The starting design was an 81-residue minibinder that laid its β-strands and their connecting loops against helices and loops of a YciI family protein from Steroidobacter. All structures and binding changes described here came from prediction rather than laboratory measurement.

Target sequence: MHMHKIGRRVLFRLSFAGAAAFLMRPFAAHSAEQAPPKASLYLAMYRPGPAWIEGQPTASQPLREHGRYILQLHLQGKLRLAGGFPEDGGAAVFEAESDAIAQSIIAADPAVTTGLMECTLRRWNVQDWDAIARRVK

Starting binder sequence: MSEEEERLVEEVKRKMYEIAEVEGDVDVKVYKVPNGLIIVFRFPPESKNLEKIEEGAKLLKPESVGRTADGSLVVFVRIPL

In silico complex, binder last:
Amino acid sequence: MHMHKIGRRVLFRLSFAGAAAFLMRPFAAHSAEQAPPKASLYLAMYRPGPAWIEGQPTASQPLREHGRYILQLHLQGKLRLAGGFPEDGGAAVFEAESDAIAQSIIAADPAVTTGLMECTLRRWNVQDWDAIARRVK
Amino acid sequence: MSEEEERLVEEVKRKMYEIAEVEGDVDVKVYKVPNGLIIVFRFPPESKNLEKIEEGAKLLKPESVGRTADGSLVVFVRIPL
């Protein structure tokens, strides 16, 4: 009783996927108009990879093409913030429409492809602490 | 990769081999990036004359040269295009 309204919305989405994907590629999935996917925020944590040069700080590593790649994310409006940790590695926060898209963004990073750095990627819910502060008196 | 890009890579490889005076036991990987190429030379830690190679590799004006955690010598060369 208390779950039938929620189940209807979930079944609507599953019906599209199920009906379109059974025997064929999902060409039919594009026949229904969809709301744009909401972007999520992802935290990328970089650490030294197999090609990292020992005894040198982050700023001395061969990061020029990685830096150009991160700049492109900024120019596309996807980058929230990024920076290097002084001793090794760094972090970036960026928007992507799905986990798969976020992973593809990281996999194409020259720092990752060359093995200069390794990256872990996590989706996260960034809180608005100014709004929270305003609500709690 | 284009014929011009291949020639540029082969020129850098030839220069590295002249500097190192060896061609064996070096791993060479080439990466295409939007504004150029990256060439990574890796000499295993058991390679002879690593100090000489490290110093000589500076003639290529690499983006960096140095040792990795396993003792390999790595030379990063960027070719802007």

On the binder's third strand, Glu63 hydrogen-bonded to the backbone of target Leu63 and Arg64, and Arg67 paired backbone to backbone with target Glu54. On the fourth, Phe76 rested against target Ala51 and Pro62, while Arg78 formed a salt bridge with target Glu65, close to the like charge of target Arg64. Binder Tyr31 covered target Thr113 and Thr114, and binder Val33 met target Glu65 and Pro110.

Each design was compared with the best so far, called the reference. Mutations always refer to the binder.

## Design 1: N35S, F76Y, R78F

Combining N35S, F76Y and R78F gave a poorer predicted binder. Loop residue 35 exchanged contact with target Arg68 for a hydrogen bond to target Glu65. Binder Tyr76 lost contact with target Ala51, Phe78 could not form the salt bridge, and binder Glu63 traded its backbone hydrogen bonds for a salt bridge with target Arg64. No single cause could be isolated.

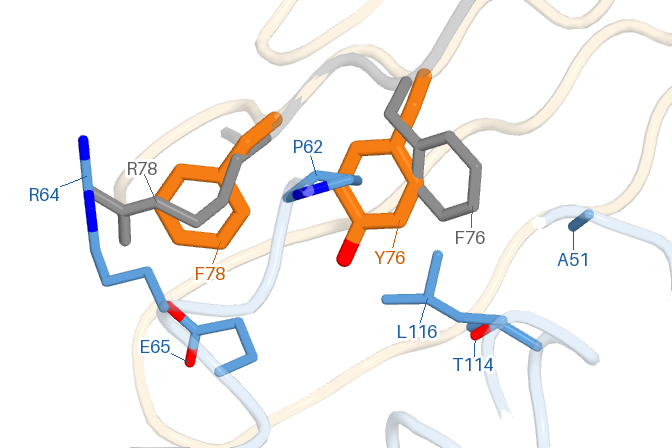
F76Y and R78F, with old side chains in gray, new ones in orange, and target residues including Ala51, Pro62, Arg64 and Glu65 in blue. Dashes in these pictures mark polar contacts in a single prediction; the text follows the consensus of the predictions, so the two can differ.

## Design 2: E63D

E63D alone was expected to reduce affinity greatly. Glutamate had lain against target Pro62 and reached the backbone beyond it, whereas aspartate only grazed target Pro62 and Arg64. With the charge unchanged, the likely problem was a side chain one methylene too short.

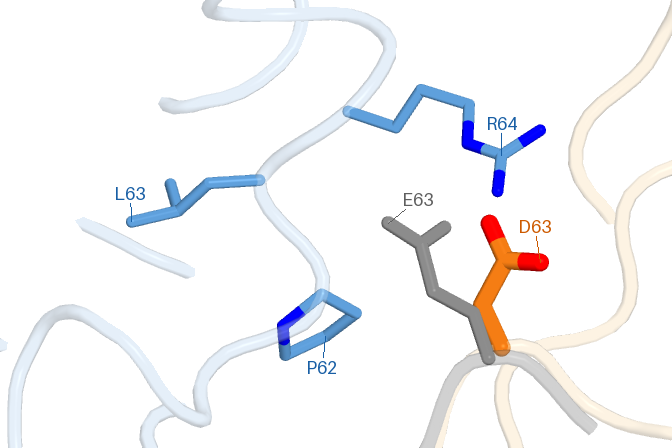
E63D beside target Pro62, Leu63 and Arg64.

## Design 3: N35D, A69S, R78K

With N35D, A69S and R78K, the design was a far poorer predicted binder. The original residues had touched target Arg68, Glu54 and the Arg64–Glu65 pair, respectively. The variant could not be placed reliably, so its contacts offered no explanation.

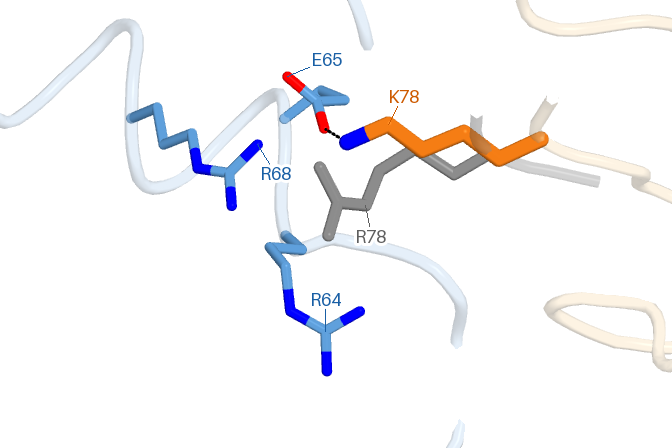
R78K near target Arg64, Glu65 and Arg68.

## Design 4: F76M

The mutation F76M made a much poorer predicted binder. The phenyl ring had sat against target Ala51 and Pro62, and with methionine no dependable binding arrangement emerged. A flexible chain may be a poor substitute for a flat ring against proline, even though both are hydrophobic.

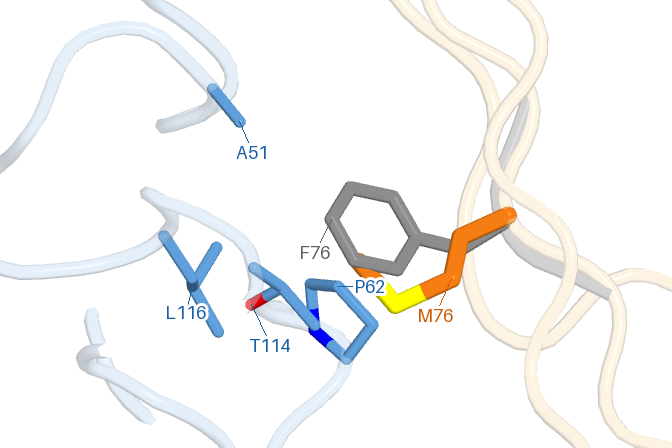
F76M laid onto the earlier pose, with target Ala51, Pro62, Thr114 and Leu116.

## Design 5: Y31Q, N35Y, R67H

Together, Y31Q, N35Y and R67H were expected to reduce affinity sharply. On the first strand, Gln31 kept contact with target Thr113 but lost Thr114, while binder Tyr35 found no stable partner. Binder His67 preserved the backbone bond to target Glu54. The binder also shifted, further obscuring each mutation's share.

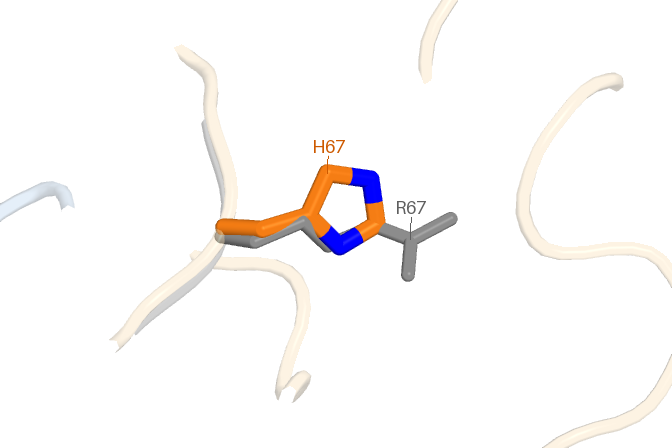
R67H, with no target residue close enough to be drawn.

## Design 6: E63S

E63S yielded a far poorer predicted binder, whose position on the target was uncertain. Serine can form hydrogen bonds but, like aspartate, probably lacked the reach that brought glutamate to the backbone of target Leu63 and Arg64.

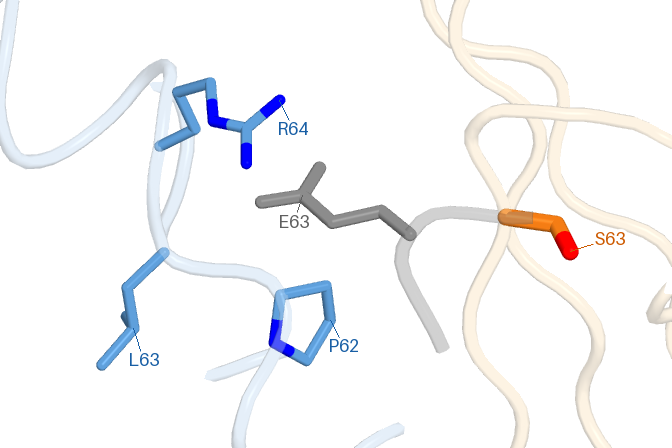
E63S laid onto the earlier pose, beside target Pro62, Leu63 and Arg64.

## Design 7: A69K

A69K was expected to enhance affinity, and this design became the reference. Like alanine, the loop lysine lay against target Glu54. No salt bridge appeared, but a positive charge near that carboxylate plausibly helped. Elsewhere, binder Asn35 loosened its contact with target Arg68.

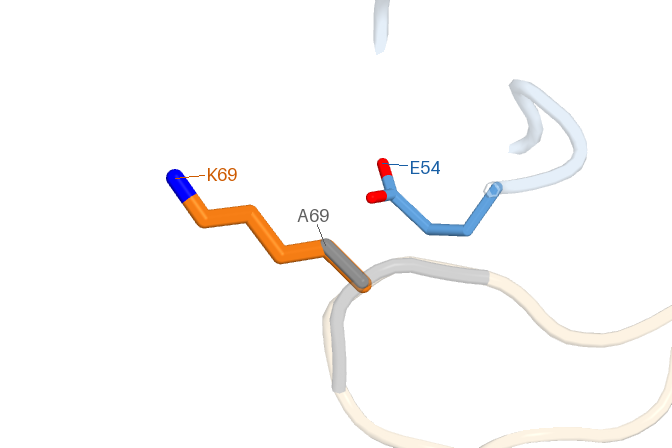
A69K next to target Glu54.

## Design 8: V33K, N35H, R67A

Adding V33K, N35H and R67A produced a much poorer predicted binder. Binder Lys33 retained valine's contacts and hydrogen-bonded to target Thr113, His35 settled against target Arg68, and Ala67 kept the backbone bond to target Glu54. These contacts did not explain the decline. Possible causes included the charge removed at position 67 and a lost hydrogen bond between binder Glu63 and target Leu63.

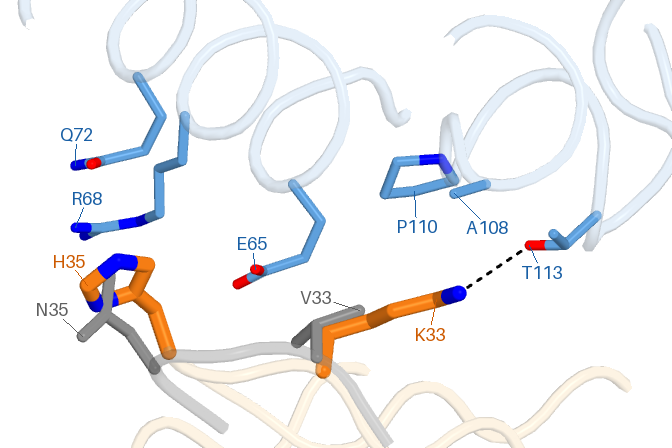
V33K and N35H among target Glu65, Arg68, Pro110 and Thr113.

## Design 9: I38A, G66Y, R67A

A large reduction in affinity was expected from I38A, G66Y and R67A. Second-strand Ile38 had contacted target Glu65 and Thr114, and third-strand Gly66 had brushed target Ile53. Lost packing, added bulk or lost charge could each have mattered, but the modelled complex was too uncertain to tell.

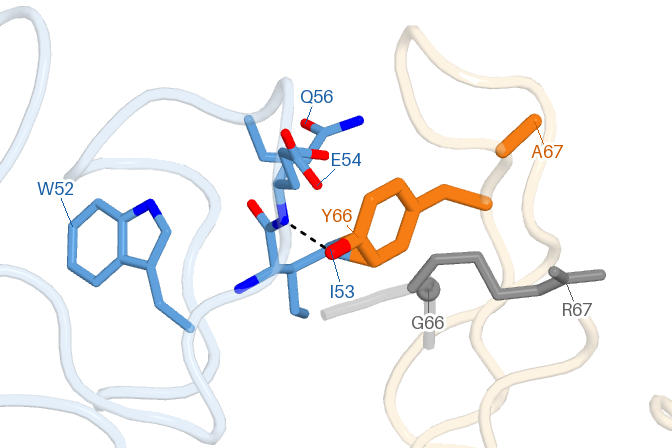
G66Y and R67A with target Trp52, Ile53, Glu54 and Gln56.

## Design 10: N35S, R78L

N35S with R78L gave a better predicted binder, and both joined A69K in the reference. Where asparagine had only skimmed target Arg68, Ser35 hydrogen-bonded to target Glu65 and Arg68. Neighbouring binder Pro34 gained contacts with target Glu65, Arg68 and Tyr69, although binder Ile38 lost its packing.

Binder Leu78 stayed against target Glu65, giving up the salt bridge but removing a positive charge near target Arg64 and Arg68. Both the closer loop and reduced repulsion may have helped. N35S had also appeared in design 1, so it did not guarantee a gain.

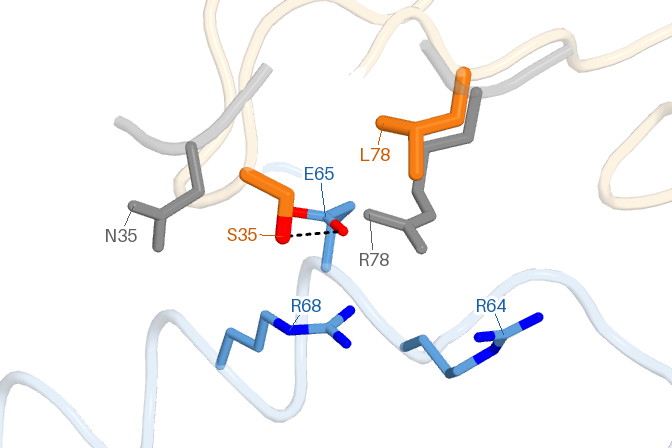
R78L and N35S facing target Arg64, Glu65 and Arg68.

## Design 11: F76M

On the new reference, F76M was expected to reduce affinity greatly. Phenylalanine had contacted target Ala51, Pro62 and Thr114, whereas methionine made only glancing contact with the latter two. The same result in two backgrounds suggested that the ring's shape mattered.

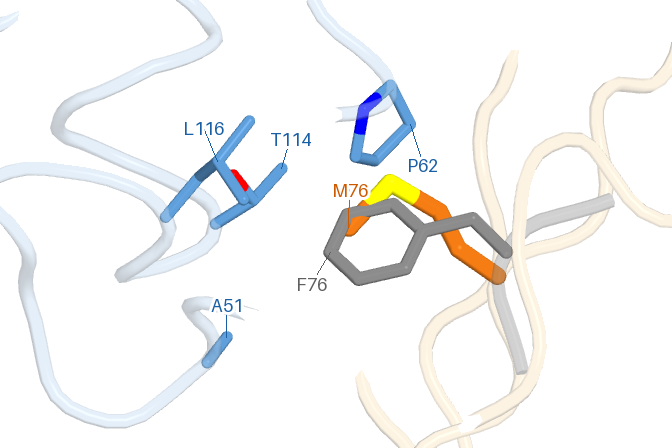
F76M amid target Ala51, Pro62, Thr114 and Leu116.

## Design 12: E63G, S64A

Pairing E63G with S64A made a far poorer predicted binder that lacked a well-defined placement. In the reference, binder Glu63 formed a salt bridge with target Arg64, and binder Ser64 touched target Pro62. Earlier results made the loss of glutamate a plausible cause, though S64A was not tested separately.

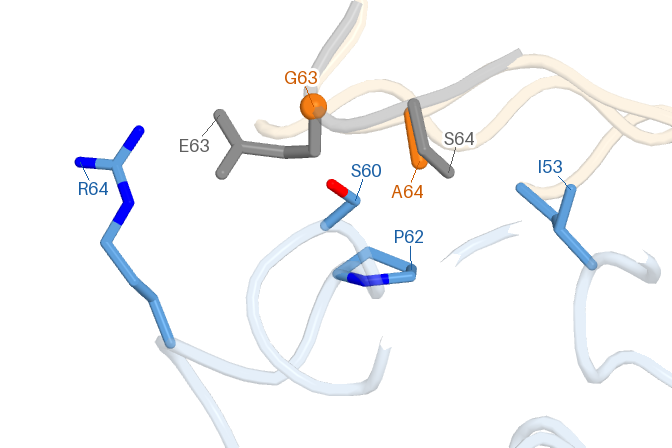
S64A and E63G laid onto the earlier pose, with target Ile53, Ser60, Pro62 and Arg64.

## Design 13: R67E

The charge reversal R67E was expected to reduce affinity steeply. The backbone bond to target Glu54 survived, so direct contacts did not account for the result. An acidic side chain may have been electrostatically unfavourable so near that target glutamate.

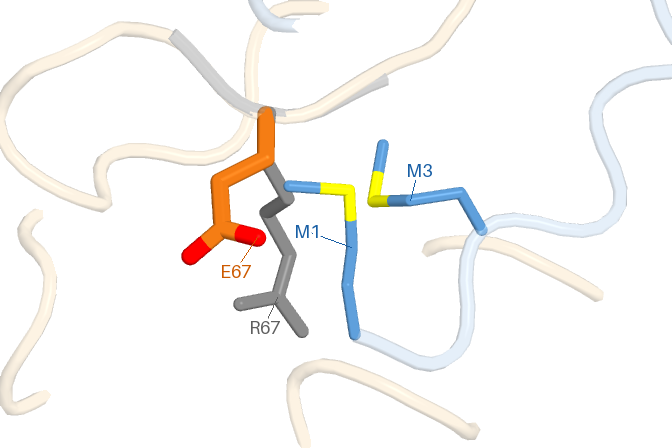
R67E with target Met1 and Met3, the old binder laid onto the new pose.

## Design 14: V65T

V65T left predicted affinity essentially unchanged and was not retained. This third-strand valine had lightly touched target Ile53, and threonine, similar in shape, brushed target Ile53 and Gln56. Binder Thr68 and Phe76 shed some contacts at no evident net cost.

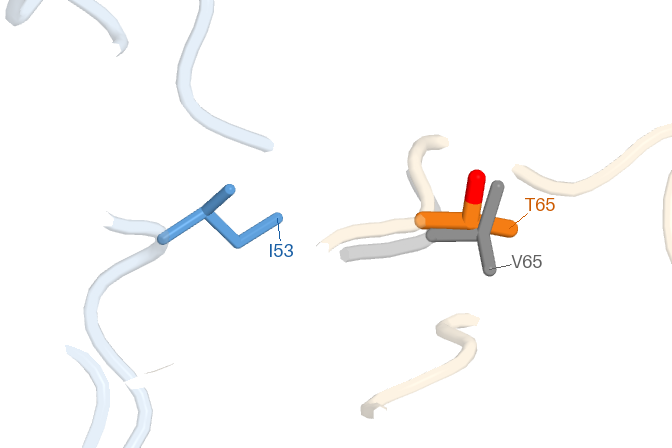
V65T beside target Ile53.

## Design 15: P34I, S64D, K69R

P34I, S64D and K69R gave a comparable predicted binder, and the reference stood. Binder Ile34 kept most of proline's contacts and hydrogen-bonded through its backbone to target Glu65. Binder Asp64 added a hydrogen bond to target Gln56, and Arg69 kept a positive charge beside target Glu54. Packing lost by binder Phe76 and Leu78 may have offset any gains.

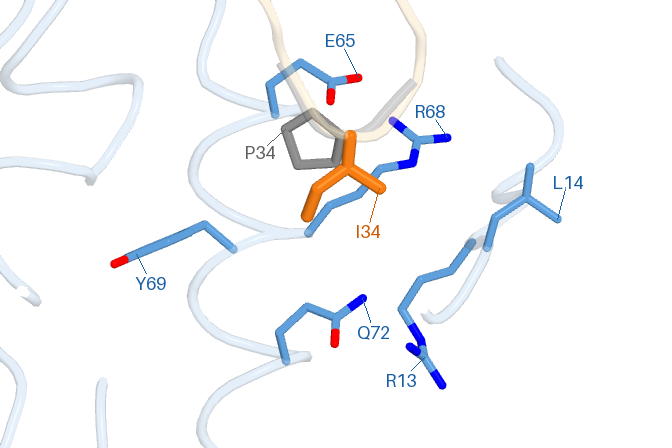
P34I with target residues including Glu65, Arg68, Tyr69 and Gln72, the old binder laid onto the new pose.

## Design 16: K32R, R67K, P80E

K32R, R67K and P80E together were expected to enhance affinity, and all three were carried forward. Neither loop position 32 nor fourth-strand position 80 made lasting target contact before or after. Binder Lys67 conserved the positive charge and the backbone bond to target Glu54, while binder Phe76 lost contact with target Ala51. The contacts left this gain unexplained.

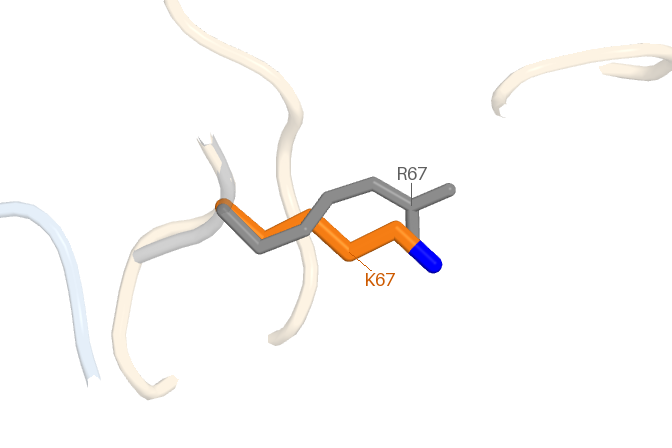
R67K, with the old binder laid onto the new pose and no target residue near enough to be drawn.

## Design 17: L37I, E63Y, V74T

The design carrying L37I, E63Y and V74T was a much poorer predicted binder. Binder Glu63 had only grazed the target in this reference, while Tyr63 hydrogen-bonded to the backbone of target Pro62, Leu63 and Arg64. However, the binder moved, and fourth-strand Thr74 largely lost valine's hydrophobic contact with target Ile53. Binder position 37 still had no stable target partner. The cause remained unresolved.

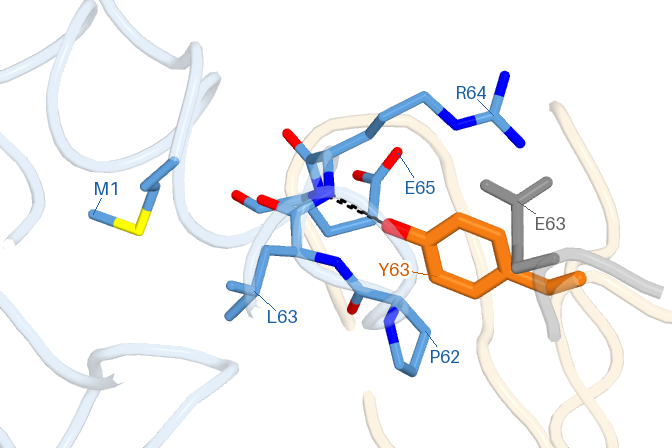
E63Y with target Met1, Pro62, Leu63, Arg64 and Glu65.

## Design 18: I39Y, V65L

I39Y and V65L were expected to reduce affinity. Second-strand position 39 had no stable target contact in either form, and binder Leu65, like valine, only skimmed target Ile53 and Gln56. The binder shifted, its Glu63 regaining hydrogen bonds to the target backbone as its Phe76 left target Thr114. The larger side chains may have altered the fit indirectly.

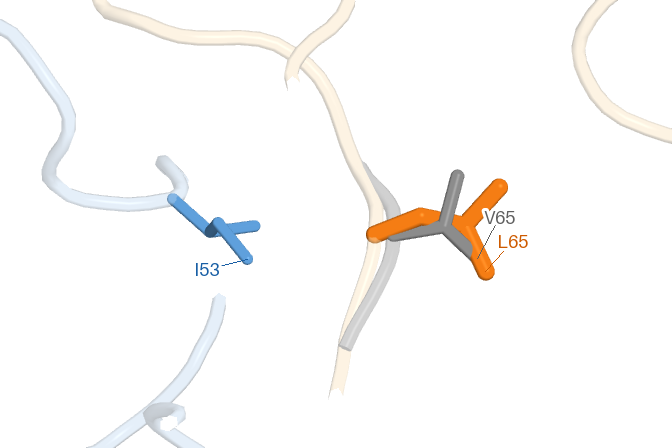
V65L near target Ile53.

## What the predictions favored

Design 16 was the best overall and a far better predicted binder than the start. It carried K32R, N35S, R67K, A69K, R78L and P80E.

Final binder sequence: MSEEEERLVEEVKRKMYEIAEVEGDVDVKVYRVPSGLIIVFRFPPESKNLEKIEEGAKLLKPESVGKTKDGSLVVFVLIEL

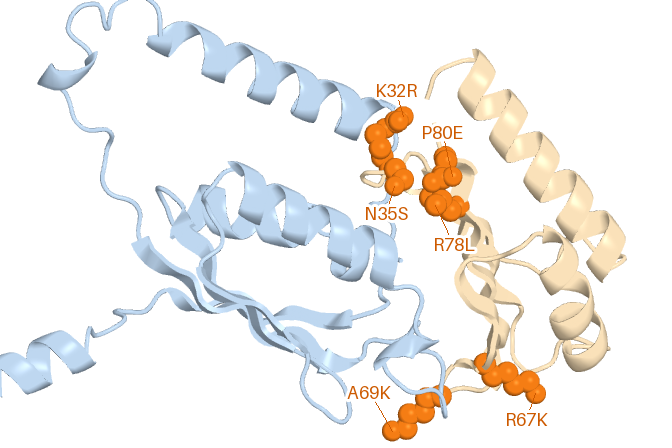
The final complex, with the target in pale blue, the binder in pale orange and side chains that differ from the start as orange spheres.

The predictions favored phenylalanine at binder position 76, against target Pro62 and Thr114. Near target Glu54, they favored backbone pairing through position 67 and positive side chains at 67 and 69. Along the target helix bearing Glu65 and Arg68, the preferred combination was a small hydrogen-bonding serine at 35 with an uncharged leucine at 78. Binder Tyr31, Val33, Pro34, Val40, Ser64, Thr68 and Val74 completed the interface, though none was tested alone. Glutamate remained the preferred residue at 63, despite its faint contact in the final model.

The clearest changes to avoid were shortening binder Glu63, replacing the Phe76 ring with methionine and making position 67 acidic, each of which alone was expected to reduce affinity greatly.